Biochemist: The target is an addiction module RelE/StbE family toxin from Paraburkholderia: MKVEWSPLALADREAIFDFSETRSPRVAIVRDEYISATVRRLRLFPEIGRHGRVAGTRELVVRGAPFIVAYRLEDQTITVLRVLHCSRRWPGAID

The starting antibody Fv, numbered sequentially along each chain, is: VH: QITLKESGPTLVKPTQTLTLTCTFSGFSLSTDGIAVSWIRQPPGKALEWLALIFGSGMTLNNPSLKSRLTVTKDTSKNQVVLTMTNMDPVDTATYYCARMDKDPNFDYWGQGTLVTVSS VL: DIQMTQSPSSLSTSVGDRVTITCRASQGIVLFVAWYQQKPGKAPKLLIYEADILESGVASRFSGSGSGTDFTFTISSLQPEDVATYFCQQLLSSPMTFGQGTKLEIK

The two are predicted to dock like this:
Amino acid sequence: MKVEWSPLALADREAIFDFSETRSPRVAIVRDEYISATVRRLRLFPEIGRHGRVAGTRELVVRGAPFIVAYRLEDQTITVLRVLHCSRRWPGAID
Amino acid sequence: QITLKESGPTLVKPTQTLTLTCTFSGFSLSTDGIAVSWIRQPPGKALEWLALIFGSGMTLNNPSLKSRLTVTKDTSKNQVVLTMTNMDPVDTATYYCARMDKDPNFDYWGQGTLVTVSS
Amino acid sequence: DIQMTQSPSSLSTSVGDRVTITCRASQGIVLFVAWYQQKPGKAPKLLIYEADILESGVASRFSGSGSGTDFTFTISSLQPEDVATYFCQQLLSSPMTFGQGTKLEIK
Repeated sequence: MKVEWSPLALADREAIFDFSETRSPRVAIVRDEYISATVRRLRLFPEIGRHGRVAGTRELVVRGAPFIVAYRLEDQTITVLRVLHCSRRWPGAID
Repeated sequence: QITLKESGPTLVKPTQTLTLTCTFSGFSLSTDGIAVSWIRQPPGKALEWLALIFGSGMTLNNPSLKSRLTVTKDTSKNQVVLTMTNMDPVDTATYYCARMDKDPNFDYWGQGTLVTVSS
Repeated sequence: DIQMTQSPSSLSTSVGDRVTITCRASQGIVLFVAWYQQKPGKAPKLLIYEADILESGVASRFSGSGSGTDFTFTISSLQPEDVATYFCQQLLSSPMTFGQGTKLEIK
């Protein structure tokens, strides 16, 4: 099972890190580790995300941090589409 | 009531192929994110994860055993089948099937079946 | 493979005592550890998942804590029915590995 990060998901991850770092560098590191580990678990459990708000996508809550990973599962590839805050209004396009 | 039960031979000779069937009730593999796993425990030793299969038919095998293991399913019969080739006395263990839920974790286990590999 | 090392390997204590069992992962697993109870001749029973979440129907005297590589399982007040072997398991990466177990007995 192969994991790919879309450009938007990488930008989301960087934005989360930068915002968290301005408040606490330690929190920024911990939250990024939780996001990364959540995505690694999808290699074991690719179907554990609920069906997403956008057709053809899945969503998985990051345990220990207030984020959701939106991803697509196709054949042997997981594509991470977005990493969004749980309380944030969802974007219309996540591809 | 969720239950799982392992069935198959209890005695296998070295080099033979083992086939075990997990029959379960109270849930379906057609439920999104649910899987069935095989785990074994040699007498007096730690549990060892073997494989899992999702309702989609997607499987994951323990890399140390990858070429010896095949897992298949029959969703309509609520069955999952483990096939393990080239059995050896070190493969003597209690074999369990277990449900993996969406969280994920192994929340329901069968009672297990002891498989002895000896001449 | 991520190795899970439990301590102690066995423990004998009295009813009502606090019991602590530890599990160390050879690599960081964030919080993706489960704890199981196994009585002789029985299948494992899930007690705790994701380090500190109590499985439904499990007694509140059981708890877990930790993150990273060091995890702790606690029984706040040991009961006679808690005599069993206890295992940790990591669920971050394949293969999902188990600890060797801690045998718990009552004096």

Structural biologist: Every structure and outcome here is predicted, and none rests on a binding measurement.

Biochemist: What does VH K102F do in CDR-H3?

Structural biologist: It is predicted to be very harmful. The lysine only grazes target I48, yet with phenylalanine the antibody has no reliable placement. So faint a contact doesn't explain the loss. The starting design remains our reference, the best so far, on which each mutant is built.

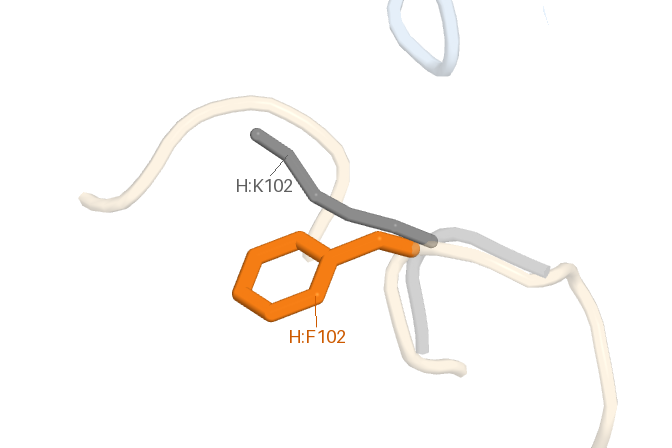
VH K102F, with the old side chain gray and the new one orange; target residues, blue in close-ups, are too distant to appear here. Only one of the repeated predictions is pictured each time, with dashes for its possible hydrogen bonds; the discussion ignores those that don't recur across predictions.

Biochemist: And VH L60W, in CDR-H2?

Structural biologist: Predicted binding is much weaker, so leucine stays. It rests against target L44, whereas tryptophan leaves the complex uncertain. The large indole may not fit there.

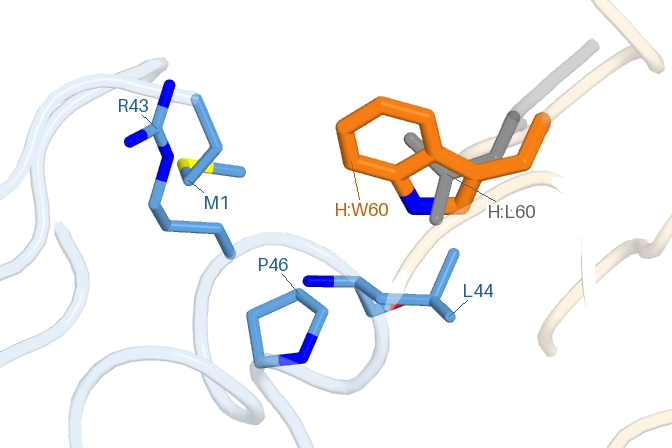
VH L60W with target M1, R43, L44 and P46.

Biochemist: What about VL V30A, in CDR-L1?

Structural biologist: The modelled interface improves, and this becomes the reference. Valine touches target Y34 and A37; alanine keeps only Y34, while VL F32 gains contact with target T38. A smaller side chain may let the loop settle more comfortably against this helix.

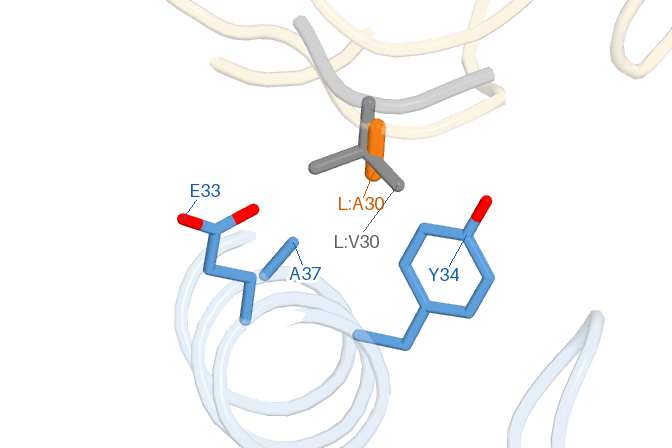
VL V30A with target E33, Y34 and A37.

Biochemist: How does VL L91G fare in CDR-L3?

Structural biologist: The predicted effect is strongly negative, and leucine is retained. It lies against target F45 and makes a backbone hydrogen bond with target R41. The glycine mutant has no dependable binding mode, perhaps because it removes nonpolar surface and loosens the loop.

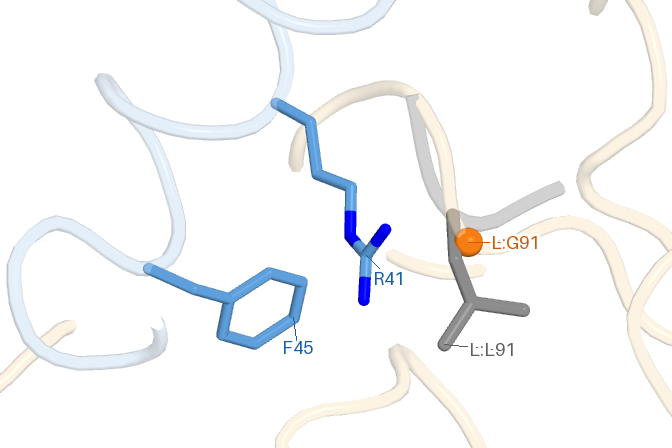
VL L91G with target R41 and F45.

Biochemist: What happens with VH F54Y, in CDR-H2?

Structural biologist: It is predicted to boost binding and joins the reference. Phenylalanine contacts target F45 and P46. Tyrosine lies against target P46 and E47 and hydrogen-bonds to the backbone of target L44, while VH K102 gains packing against target I48. A ring with a polar tip plausibly suits this mix of nonpolar side chains and accessible backbone.

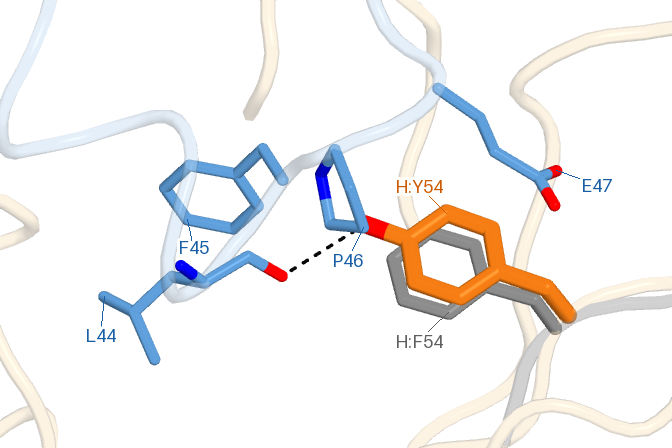
VH F54Y with target L44, F45, P46 and E47.

Biochemist: And VH K102F on this background?

Structural biologist: Predicted binding is weaker, so we keep lysine. It now sits against target I48, albeit near the like charge of target R58. Phenylalanine removes that repulsion but hardly reaches I48. VL S94 also loses target L44, and these losses apparently outweigh the hydrogen bond and packing that VH D32 gains with target H51.

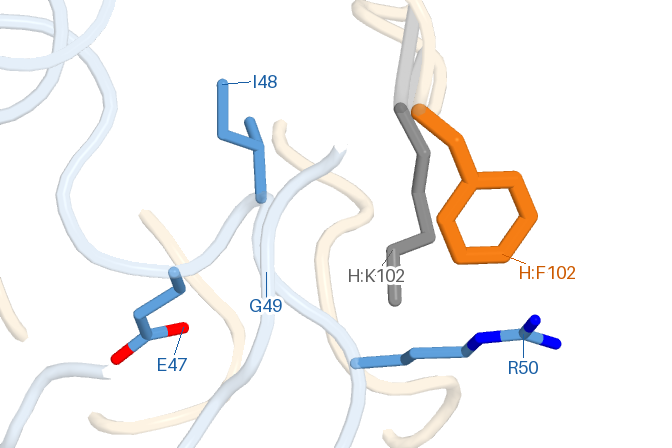
VH K102F with target E47, I48, G49 and R50.

Biochemist: What does VL S93E do in CDR-L3?

Structural biologist: The predicted effect is neutral, and the reference stands. Serine skims target R40 and L44, while glutamate forms a salt bridge with R40. The cost of taking those charges out of water may cancel their attraction.

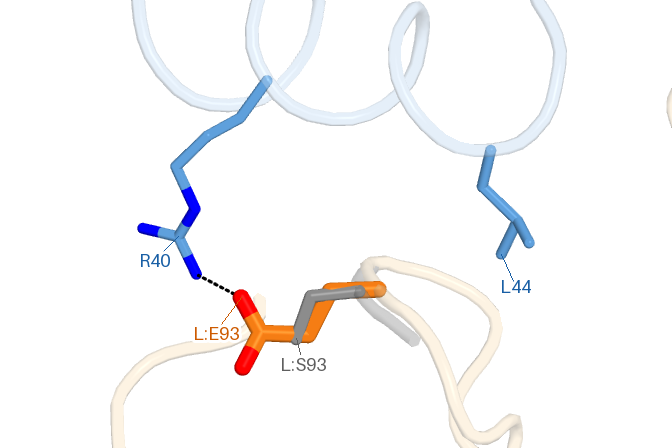
VL S93E with target R40 and L44.

Biochemist: Suppose VL L91V, L92E and M96L come together in that loop?

Structural biologist: The modelled interface deteriorates sharply, and the set is dropped. VL V91 retains the backbone hydrogen bond to target R41 but loses target F45. VL E92 keeps leucine's contacts with target A37, R40 and R41, adding a salt bridge to R40. VL L96 holds target F45 but loses L44. VH Y54 and K102 also lose their packing against target P46 and I48, respectively. Thinner nonpolar contact is a likely cause, though no single change can be blamed.

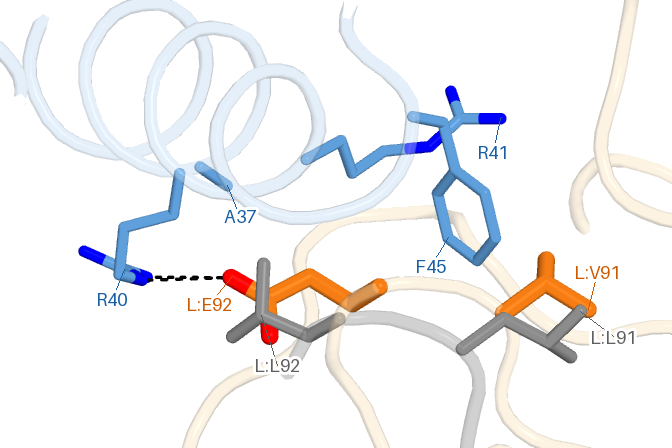
VL L92E and L91V with target A37, R40, R41 and F45.

Biochemist: What about VH P104A with VL F32N and VL L91G?

Structural biologist: Together they are predicted to diminish binding greatly, so none is adopted. In the reference, VH P104 in CDR-H3 meets target R41, F45 and I48; VL F32 in CDR-L1 meets target A37 and R41; and VL L91 engages target R41 and F45. Shrinking all three leaves no trustworthy arrangement. VL L91G, very harmful alone in the predictions, could be enough to account for that.

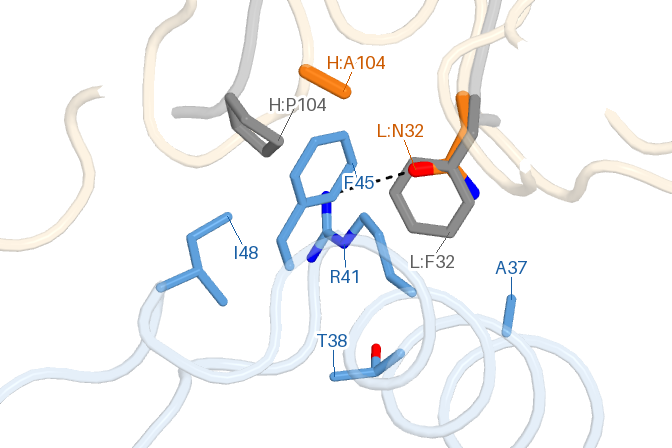
VL F32N and VH P104A with target A37, T38, R41, F45 and I48.

Biochemist: And VH S56N, M100Y and P104W together?

Structural biologist: Predicted binding is far weaker, leaving the reference as it is. VH S56 in CDR-H2 hydrogen-bonds to target E47, and VH M100 and P104 in CDR-H3 both touch target F45. The mutant can't be placed with confidence. Two large rings might crowd F45, but their effects can't be separated from the asparagine's.

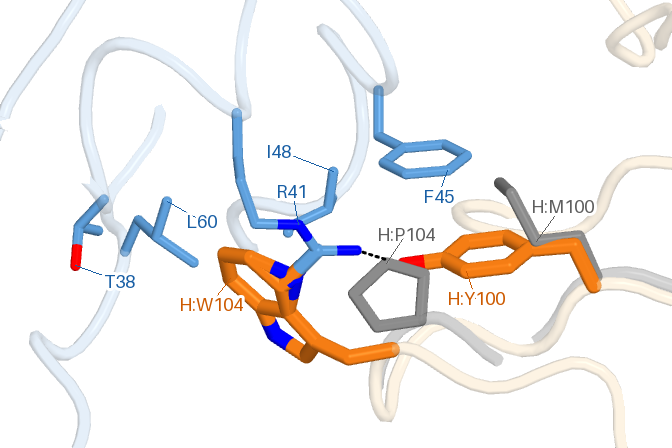
VH P104W and M100Y with target T38, R41, F45, I48 and L60.

Biochemist: How does VH M58F do in CDR-H2?

Structural biologist: It is predicted to be harmless, without enough benefit to replace the reference. Either side chain covers target M1 and P46. Nearby, VH Y54 gains target F45 but gives up P46 and its hydrogen bond to the L44 backbone, apparently an even trade.

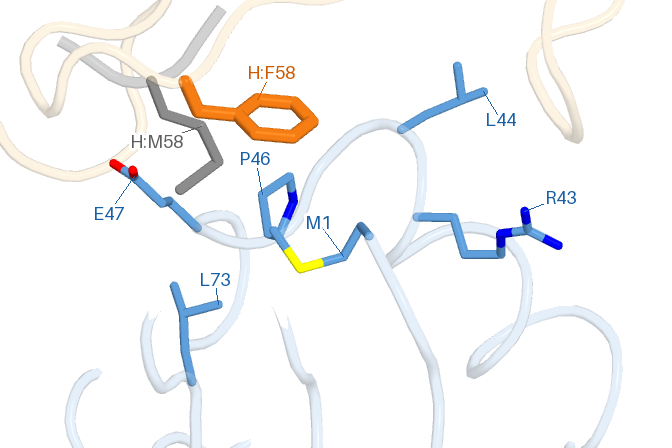
VH M58F with target M1, L44, P46 and their neighbors.

Biochemist: What comes of VH L60E?

Structural biologist: Predicted binding is about the same, so leucine remains. Glutamate still rests against target L44, which gains contact with VH W49 and loses its hydrogen bond with VH Y54. Taken with the tryptophan mutant, this suggests that size matters more here than polarity.

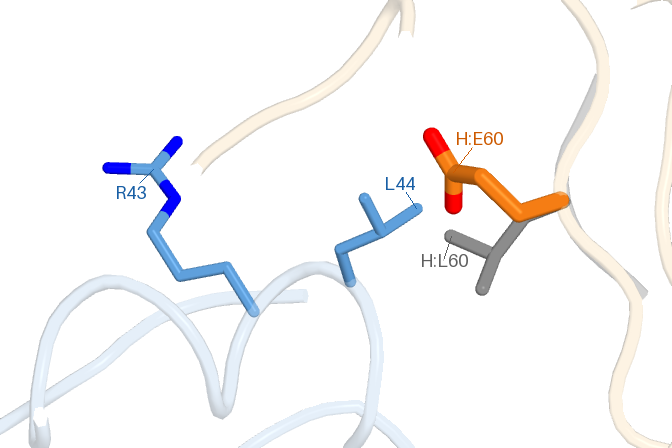
VH L60E with target R43 and L44.

Biochemist: And VH D103E, in CDR-H3?

Structural biologist: The modelled interface is essentially unchanged, and the change isn't carried forward. Both acids merely brush target R41, so the extra length seems to offer nothing.

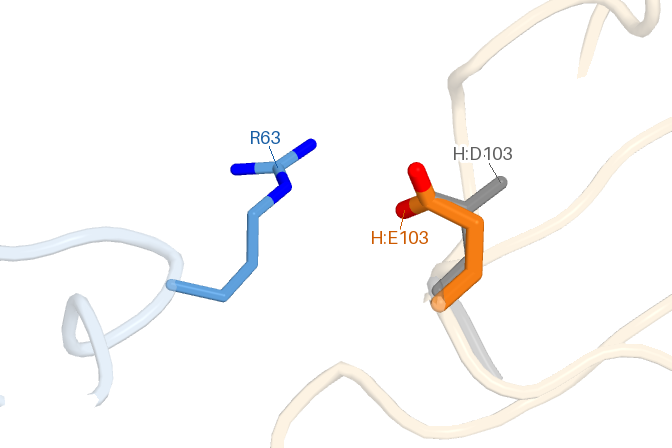
VH D103E with target R63.

Biochemist: What does VL L91F do?

Structural biologist: It is predicted to be harmful, and leucine stays. The ring preserves contact with target F45, but target R41 loses both its backbone hydrogen bond with this position and its packing against VH P104. The bulkier side chain may disturb the fit around that arginine.

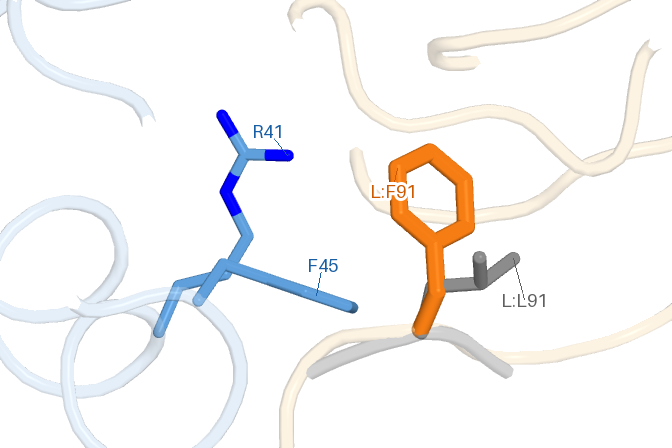
VL L91F with target R41 and F45.

Biochemist: How about combining VH M58F, VH P104A and VL M96L?

Structural biologist: The predicted effect is positive, and all three enter the reference. VH F58 maintains the contacts with target M1 and P46, and VL L96 those with target L44 and F45. VH A104 keeps target F45 but gives up R41 and I48. Elsewhere, VH L52 and Y54 gain contact with target F45, and VH D32 gains a hydrogen bond to target H51. VH Y54 loses target P46 and the L44 hydrogen bond, and VH K102 loses its packing against target I48. A better fit around target F45 may explain the gain, but the credit belongs to the combination.

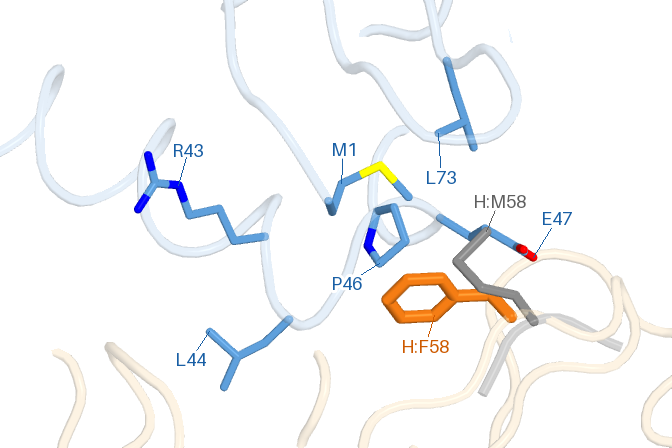
VH M58F with target M1, R43, L44, P46, E47 and L73.

Biochemist: What about VL D52F, in CDR-L2?

Structural biologist: Predicted binding hardly moves, so aspartate is kept. Its salt bridge with target R63 disappears, and phenylalanine finds no lasting partner. A new hydrogen bond between VL S67 and target Y34 may compensate.

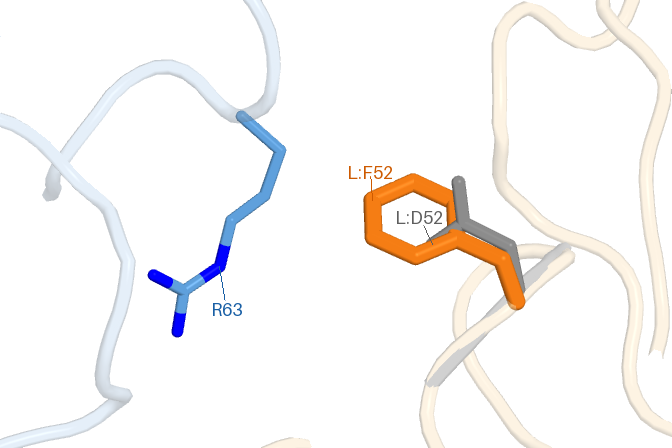
VL D52F with target R63.

Biochemist: And VH D32N and A104M with VL S94V?

Structural biologist: This mutant is predicted to diminish binding severely and is set aside. In the reference, VH D32 in CDR-H1 forms a salt bridge with target R58 and a hydrogen bond with target H51, despite lying near acidic target E47. VH A104 touches target F45, and VL S94 in CDR-L3 touches target L44. No convincing complex emerges after the changes. Lost charge pairing or crowding could each contribute.

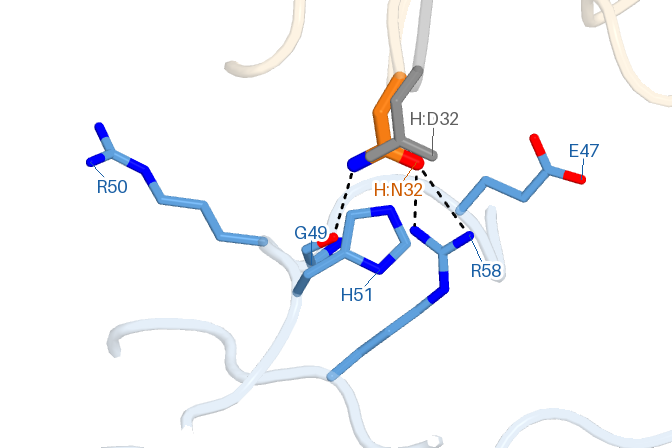
VH D32N with target E47, H51, R58 and their neighbors.

Biochemist: Which design is best overall?

Structural biologist: The one carrying VH F54Y, M58F and P104A with VL V30A and M96L. Its predicted binding is far stronger than the starting design's, and its interface is modelled with confidence. Its sequence is: VH: QITLKESGPTLVKPTQTLTLTCTFSGFSLSTDGIAVSWIRQPPGKALEWLALIYGSGFTLNNPSLKSRLTVTKDTSKNQVVLTMTNMDPVDTATYYCARMDKDANFDYWGQGTLVTVSS VL: DIQMTQSPSSLSTSVGDRVTITCRASQGIALFVAWYQQKPGKAPKLLIYEADILESGVASRFSGSGSGTDFTFTISSLQPEDVATYFCQQLLSSPLTFGQGTKLEIK

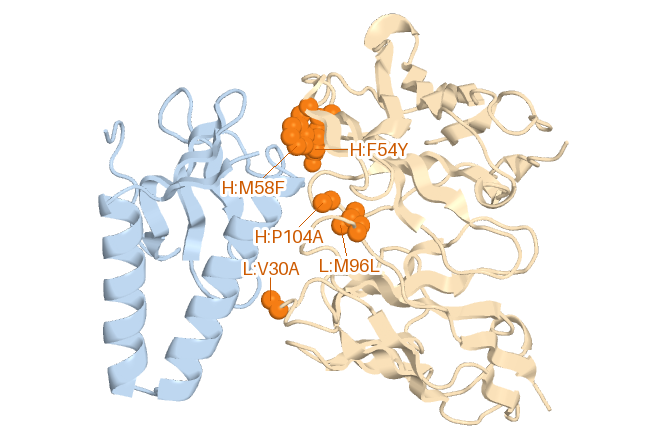
The whole final complex, with the target pale blue, the binder pale orange and side chains that differ from the start as orange spheres.

Biochemist: So what does this target want from a binder?

Structural biologist: The predictions favor a close, largely nonpolar fit around target L44, F45 and P46. VH L52, Y54, M100 and A104 and VL L96 surround target F45. VH L60 and VL S94 and L96 meet target L44, while methionine or phenylalanine at VH 58 covers target M1 and P46. Tyrosine is preferred to phenylalanine at VH 54, although its hydrogen bond appears dispensable.

Along the target helix, they favor small alanine at VL 30 beside target Y34, and leucine at VL 91 with its backbone bond to target R41. Nonpolar VL F32 and L92 cover target A37 and R41. Polar partners complete the site: VH D32 for target H51 and R58, VH S56 for target E47, and VL E50 and D52 for target R63. Individual salt bridges may count for little, since neither adding one at VL 93 nor removing one at VL 52 appreciably shifts predicted binding.

The predictions argue against tryptophan at VH 60, phenylalanine at VH 102, and glycine or phenylalanine at VL 91. Large side chains at VH 104 also look risky, though that evidence comes only from combined changes.